# Shaping a nanobody against 5-formyltetrahydrofolate cyclo-ligase

The target was 5-formyltetrahydrofolate cyclo-ligase from Staphylococcaceae: MDKKSLRQEKIKLMKAFAVEDQKPSADQYLTEALMHTSEYESAKRIGIVLSMPHEVDTYPIISKMISDNKKVYVPETNYKAKEMSFKHVDDLSNIGPDDKGINHVISDTEISNDLDLLIVPGLAFNDAGYRIGYGGGYFDKFLTHHQQSTISLIYDFQLDDFEIEAHDQPVQALIIATTK

The starting binder was a 125-residue nanobody: QVQLQESGGGLVQAGGSLRLSCAASGGIDSVNYMGWFRQAPGKEREFVAASSLFTGSTYYADSVRGRFTISRDNAKNTVYLEMNSLKPEDTAVYYCAAMFSLDFLTDDVDDNGFWGQGTQVTVSS

A model of the two together, with the target as the first chain:
Amino acid sequence: MDKKSLRQEKIKLMKAFAVEDQKPSADQYLTEALMHTSEYESAKRIGIVLSMPHEVDTYPIISKMISDNKKVYVPETNYKAKEMSFKHVDDLSNIGPDDKGINHVISDTEISNDLDLLIVPGLAFNDAGYRIGYGGGYFDKFLTHHQQSTISLIYDFQLDDFEIEAHDQPVQALIIATTK
Amino acid sequence: QVQLQESGGGLVQAGGSLRLSCAASGGIDSVNYMGWFRQAPGKEREFVAASSLFTGSTYYADSVRGRFTISRDNAKNTVYLEMNSLKPEDTAVYYCAAMFSLDFLTDDVDDNGFWGQGTQVTVSS
């Protein structure tokens, strides 16, 4: 199955799962499992995405990270430069939509790519920690240029086989929620 | 596979209006956005407008906000771009897109989703 077809399949599966009764408990398991990792316990500066409705819900994770006194950073994409950087979130009330409706930090906070831990999103993952994302390659590019601990939080149906490209970068660990 | 067919392009005088249509066939439940991009001669393809298939929310580039309106007919899997107060700088090939994400713009056209063949819009002064 080519990468485009795999993206279609996983988006469809994630959308179907997002309305199931098991979604909240799967997301809670992923949150709790993350909090018990040594990577999380030792990290001070953590990068994480602002989730879309079909994705693993990162908003409760961000709330807990803030309450645990972690410095939390979320992506801010520069579309003209085609680069991703991370912007500090001090309070979820400072998150709002941009003119594309994409949530971002609306306050004037620190931008920094110096992270101890990065929670990396994706649509499909293999057993070696390689990912297929939405197609822009922003996380593979970021991982090529920055070193930090990396964890992905996934549903079991996101596991698959696919060909790895030369510039692809794996995450170091997967935490997998069972969905059946 | 998602296939997209644009129509409605043409020649119009400055200040005029056009309505573009894009009919989608195939499984659009596998994408998150439908919208429009445009490419003028010698320029990069740029975002124009999009609609979220999740929320129905609409998004516009600053250069077209207030002049263009994107809408969708869910029963026909069709998106429309109503273009009013057209200017010569709106001259471009307009591409319909069915996209996985709005964060992954233009340079990776085939990786970001599905694209139509384009329809020419020419605005004369």

The site combined a lysine-rich helix near the target's N terminus with loops around its His54, Lys100 and Tyr134. The nanobody, numbered sequentially here, met that helix with CDR1 and CDR3, while CDR2 reached the target's His54 and Lys100.

All structures and binding effects here were computed, and none should be taken as an experimental finding. Each design was made from the baseline, the best binder up to that point, and compared with it.

## CDR3 and the N-terminal helix

Should p.Leu102Thr be made in CDR3, the prediction ran, recognition of the target would continue about unaltered. Leucine had rested against the target's Lys100, whereas threonine met the target's Ile102. The binder's Phe47 also left Lys100, and its Asp103 lost a hydrogen bond to the target's Tyr79. These contacts seemed to matter little on balance, and the baseline stayed.

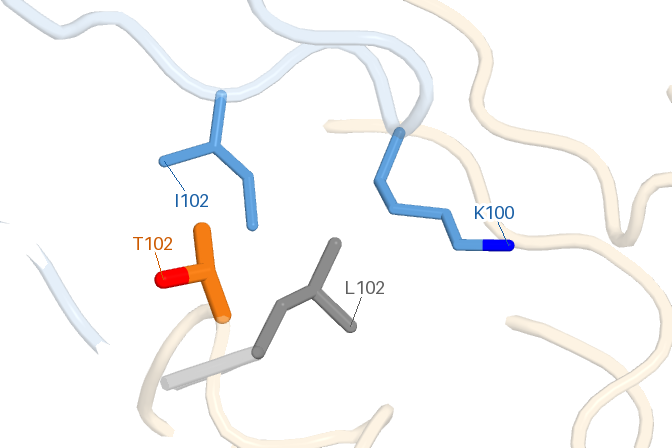
The p.Leu102Thr swap near target Lys100 and Ile102, with the old side chain gray, the new one orange and target residues blue. Each close-up shows one of several predicted models, with close polar atoms joined by dashes; some don't hold up in repeat predictions, and the text doesn't count them.

Next came p.Phe100Tyr with p.Phe104Ser, both in CDR3, and predicted binding was far weaker than the baseline's. The binder's Phe100 had nestled among the target's Lys4, Arg7, Gln8, Ile11 and Tyr134, while Phe104 only grazed the target's Gly136 and Tyr138. The variant could not be placed reliably. An added hydroxyl might have suited that enclosed spot poorly, but either swap could have been responsible.

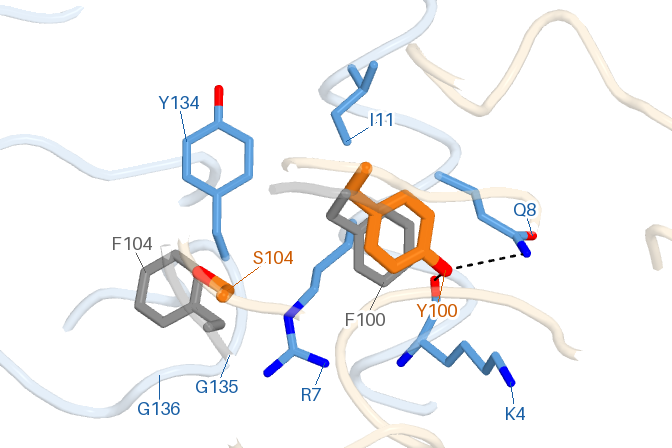
The p.Phe100Tyr and p.Phe104Ser swaps, with target residues including Arg7, Ile11, Tyr134 and Gly136.

Combining p.Ser30Asp in CDR1 with p.Phe100Leu greatly destabilized the modelled complex. The binder's Ser30 had sat against the target's Gln8 and hydrogen-bonded to it. Aspartate brought a charge there, and leucine removed the flat ring at position 100. With no dependable pose, the two effects could not be separated.

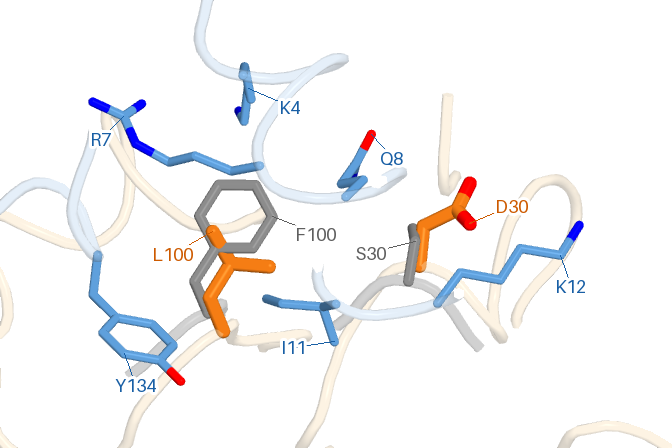
The p.Phe100Leu and p.Ser30Asp swaps, with target residues including Gln8, Ile11, Lys12 and Tyr134.

If p.Phe100Trp and p.Val109Leu were tested together, the design was expected to come out behind the baseline. The binder's Val109, in CDR3, had no lasting target contact, so suspicion fell on the larger ring crowding Phe100's niche. That remained an inference, since the binding geometry was unresolved.

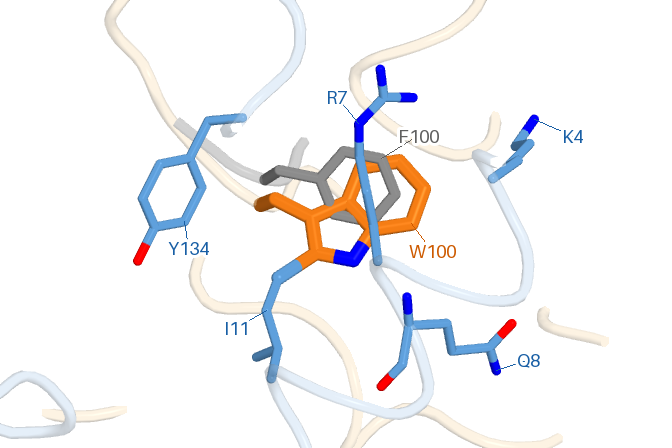
The p.Phe100Trp swap with target Lys4, Arg7, Gln8, Ile11 and Tyr134.

Relative to the baseline, p.Ser30Gln with p.Phe114Lys sharply weakened the predicted association. The binder's Phe114, in CDR3, had lain against the target's Lys4 and Gln8. Lysine there put positive charge near an already positive helix, and glutamine lengthened the short contact at position 30. Either might have hurt, though no trustworthy pose emerged. None of these pairs was kept.

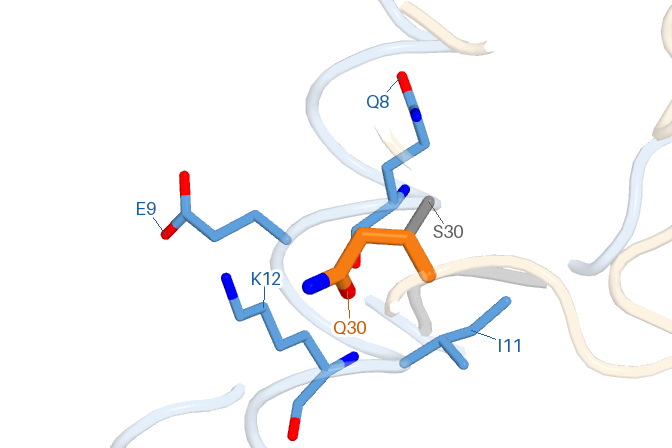
The p.Ser30Gln swap, with the variant laid onto the earlier pose near target Gln8, Glu9, Ile11 and Lys12.

## CDR1 and the glycine-rich loop

For the p.Asn32Leu variant, in CDR1, predicted affinity rose. Asparagine had offered a hydrogen bond to the target's Lys15. Leucine gave that up and settled against the target's Ile11, Lys15, His54 and Tyr134. Lysine has a long hydrocarbon stem, so even this charged helix could offer a greasy surface, and covering it was apparently worth more than the bond. This design became the baseline.

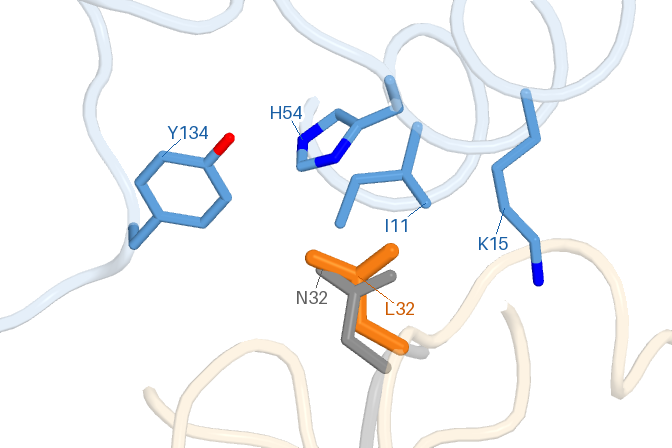
The p.Asn32Leu swap among target Ile11, Lys15, His54 and Tyr134.

Should p.Leu105Gly and p.Asp107Gly be made in CDR3, recognition was forecast to improve. Leu105 had leaned on the target's Lys82, and glycine bonded to that residue through its backbone instead. Asp107, initially salt-bridged to Lys82, had no stable partner in this baseline, and its replacement brushed the target's Gly135 and Gly136.

Between them, the binder's Thr106 now packed against Lys82 and hydrogen-bonded to the backbone of Gly136, while its Leu102 lost a backbone bond to the target's Lys100. The glycines perhaps let the loop bend into a closer fit. Both were carried forward.

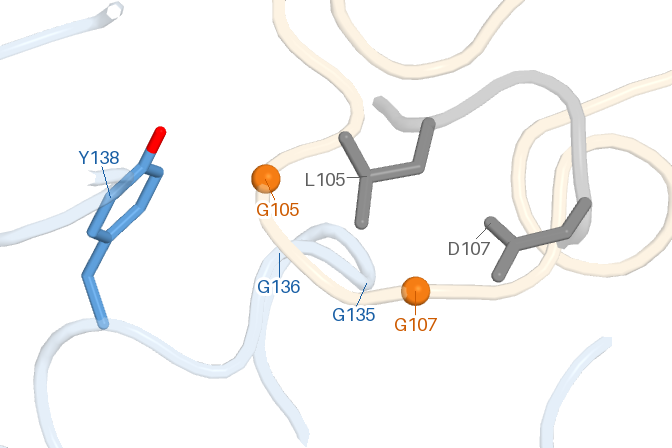
The p.Leu105Gly and p.Asp107Gly swaps, with the old binder laid onto the new pose near target Gly135, Gly136 and Tyr138.

The following design paired p.Ile28Phe in CDR1 with p.Thr58Ser in CDR2, and its computed binding was weaker. Isoleucine had only skimmed the target's Lys15. Phenylalanine made a backbone hydrogen bond to it, but the binder's Asp29 lost its own, and position 58 held no consistent contact either way. That exchange did not clearly explain the loss, and the pair was dropped.

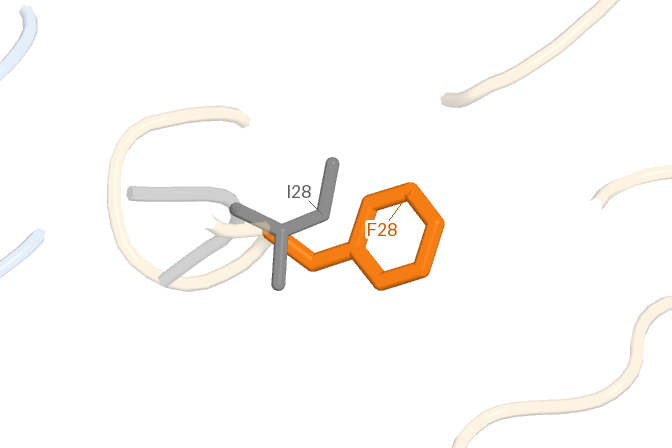
The p.Ile28Phe swap, with no target residue close enough to be drawn.

Together, p.Leu32Phe and p.Phe100Tyr severely destabilized the predicted complex and were discarded. The binder's Leu32 and Phe100 had both touched the target's Ile11, so enlarging both could have overfilled a shared space. No credible pose was available to check that idea or apportion the loss.

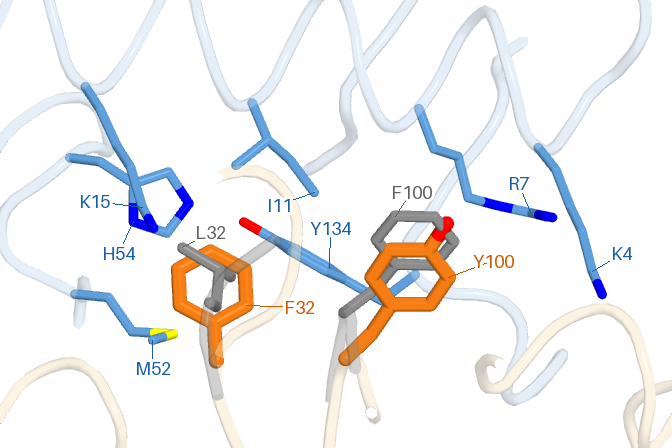
The p.Leu32Phe and p.Phe100Tyr swaps, with target residues including Ile11, Lys15, His54 and Tyr134.

If p.Ile28Glu and, in CDR3, p.Asp103Trp were tested, they were expected to fall behind the baseline. Glutamate, like isoleucine, hardly reached the target's Lys15. Asp103 had packed against the target's Tyr79 and Tyr138 and hydrogen-bonded to the latter, whereas tryptophan kept only the Tyr138 packing. The binder's Thr106 also lost its bonds to the target's Gly136, and its Asp29 lost the backbone bond to Lys15. The bulky ring may have displaced CDR3, though it was never tried alone. Neither swap stayed.

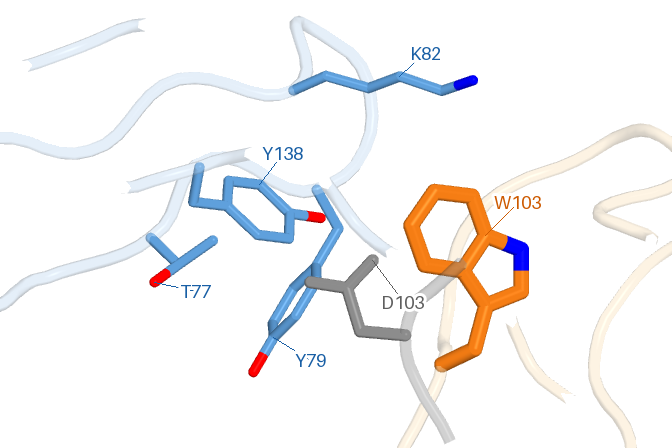
The p.Asp103Trp swap near target Thr77, Tyr79, Lys82 and Tyr138.

Against the same baseline, p.Ser30Tyr greatly weakened the modelled association and was rejected. Tyrosine lay against the target's Gln8 and Lys12 but lacked serine's hydrogen bond to Gln8. Next door, the binder's Asp29 lost its packing and salt bridge with Lys12, and farther away its Thr106 left the target's Lys82. This single swap suggested that position 30 needed a small hydrogen-bonding residue, consistent with the earlier aspartate and glutamine designs.

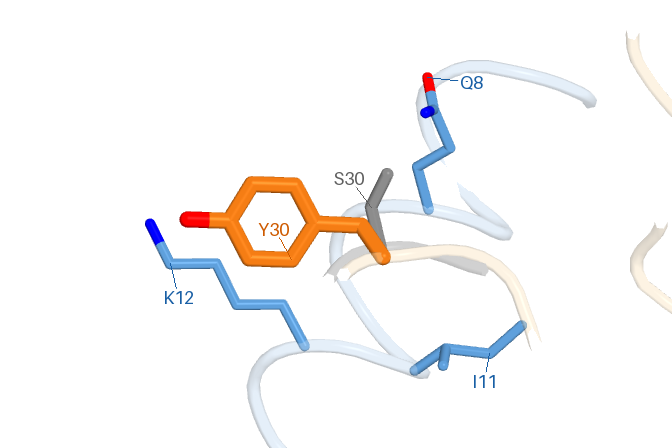
The p.Ser30Tyr swap beside target Gln8, Ile11 and Lys12.

## The CDR3 and CDR2 edges

For the variant with p.Met99Leu and p.Phe104Leu, both in CDR3, predicted affinity went up, and it became the baseline. Position 99 had no persistent target contact before or after, and position 104 still only brushed the target's Gly135 and Gly136. The contacts did not explain the gain, which may have come from the loop's own packing.

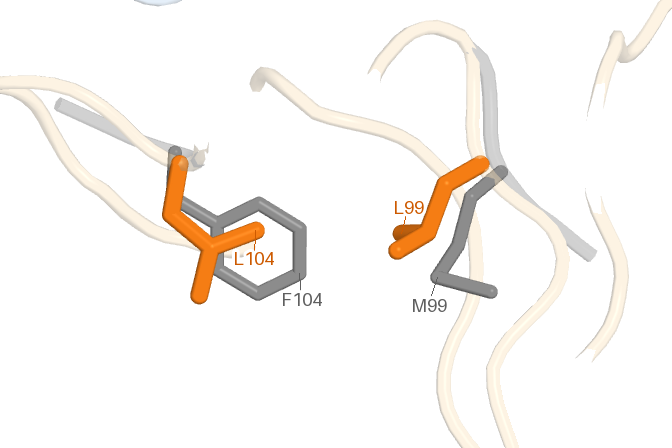
The p.Phe104Leu and p.Met99Leu swaps, with no target residue close enough to be drawn.

Should p.Phe54Ile in CDR2 accompany p.Thr106Asn, recognition was predicted to stay about the same. Isoleucine retained phenylalanine's contacts with the target's Lys15, Pro53 and His54 but missed Ala18. Asparagine kept threonine's Lys82 packing and backbone-to-backbone bond with the target's Gly136, while its other hydrogen bond moved from the backbone of Gly136 to that of Lys82. Similar chemistry seemed to do a similar job, and the baseline remained.

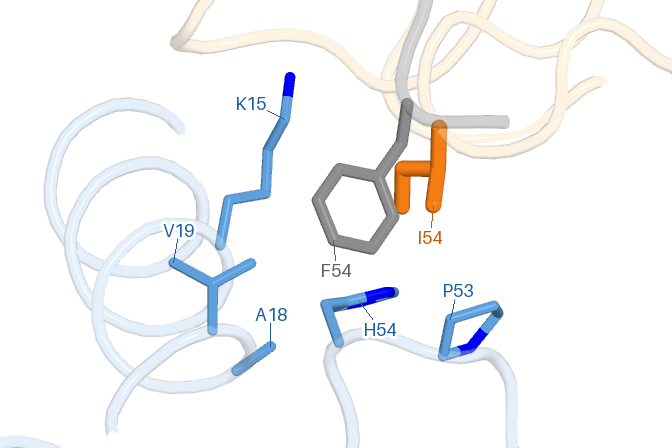
The p.Phe54Ile swap near target Lys15, Ala18, Val19, Pro53 and His54.

Then came p.Thr55Gly with p.Ser57Gly in CDR2, and computed binding was stronger. Threonine had rested on the target's Pro53, which glycine scarcely reached, and position 57 stayed without a regular partner. Neither glycine added a contact, so a more comfortable turn was a possible explanation. Both were kept, and the binder's Phe54 now also reached the target's Val19.

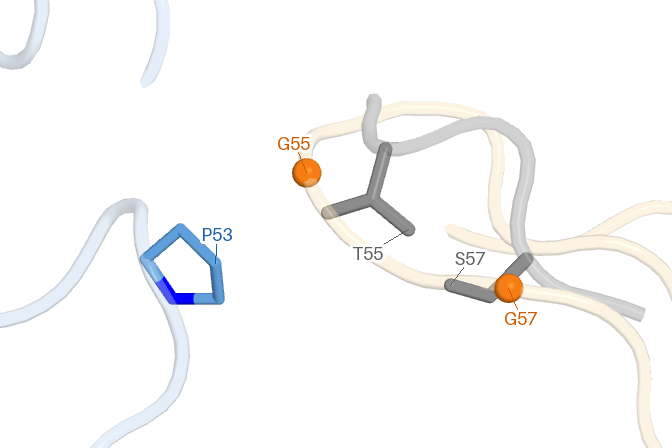
The p.Thr55Gly and p.Ser57Gly swaps near target Pro53.

Pairing p.Phe54Trp with p.Phe100Met strongly destabilized the modelled complex. Tryptophan held the target's Lys15, Val19 and Pro53 but lost Ala18 and His54. Methionine held the target's Arg7, Gln8 and Ile11 but lost Lys4 and Tyr134. Each thus covered less of its patch, so both may have contributed, and the pair was set aside.

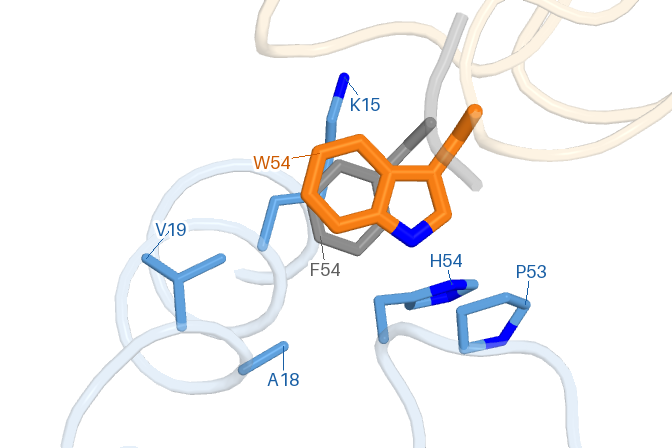
The p.Phe54Trp swap near target Lys15, Ala18, Val19, Pro53 and His54.

## The whole interface

The best design carried p.Asn32Leu, p.Thr55Gly, p.Ser57Gly, p.Met99Leu, p.Phe104Leu, p.Leu105Gly and p.Asp107Gly. It was predicted to bind far better than the start, with a confidently modelled interface.

Its sequence was: QVQLQESGGGLVQAGGSLRLSCAASGGIDSVLYMGWFRQAPGKEREFVAASSLFGGGTYYADSVRGRFTISRDNAKNTVYLEMNSLKPEDTAVYYCAALFSLDLGTGDVDDNGFWGQGTQVTVSS

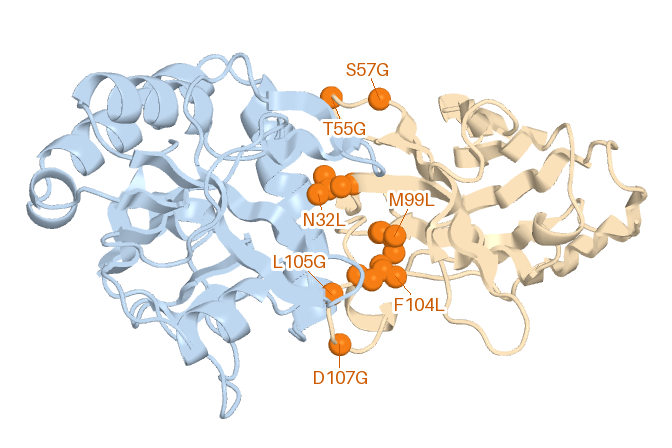
The final complex, with the target pale blue, the binder pale orange and side chains differing from the start as orange spheres.

So what did this target want? The predictions favored hydrophobic side chains of the right size along its helix: the binder's Leu32 and Phe100 around target Ile11, Phe114 by target Lys4 and Gln8, and Phe54, or perhaps isoleucine, by target Pro53 and His54. Among polar residues, they favored a small Ser30 at target Gln8, an acidic Asp29 at target Lys12, Asp103 at target Tyr138, and threonine or asparagine at 106 near target Gly136. Paired glycines in CDR2 and CDR3 were also favored, as were leucines together at 99 and 104.

The predictions argued against a bulky residue at binder position 30. They also cautioned against replacing Phe100, enlarging positions 32, 54 or 103, or putting lysine at 114, although each of those swaps was only ever tried alongside another.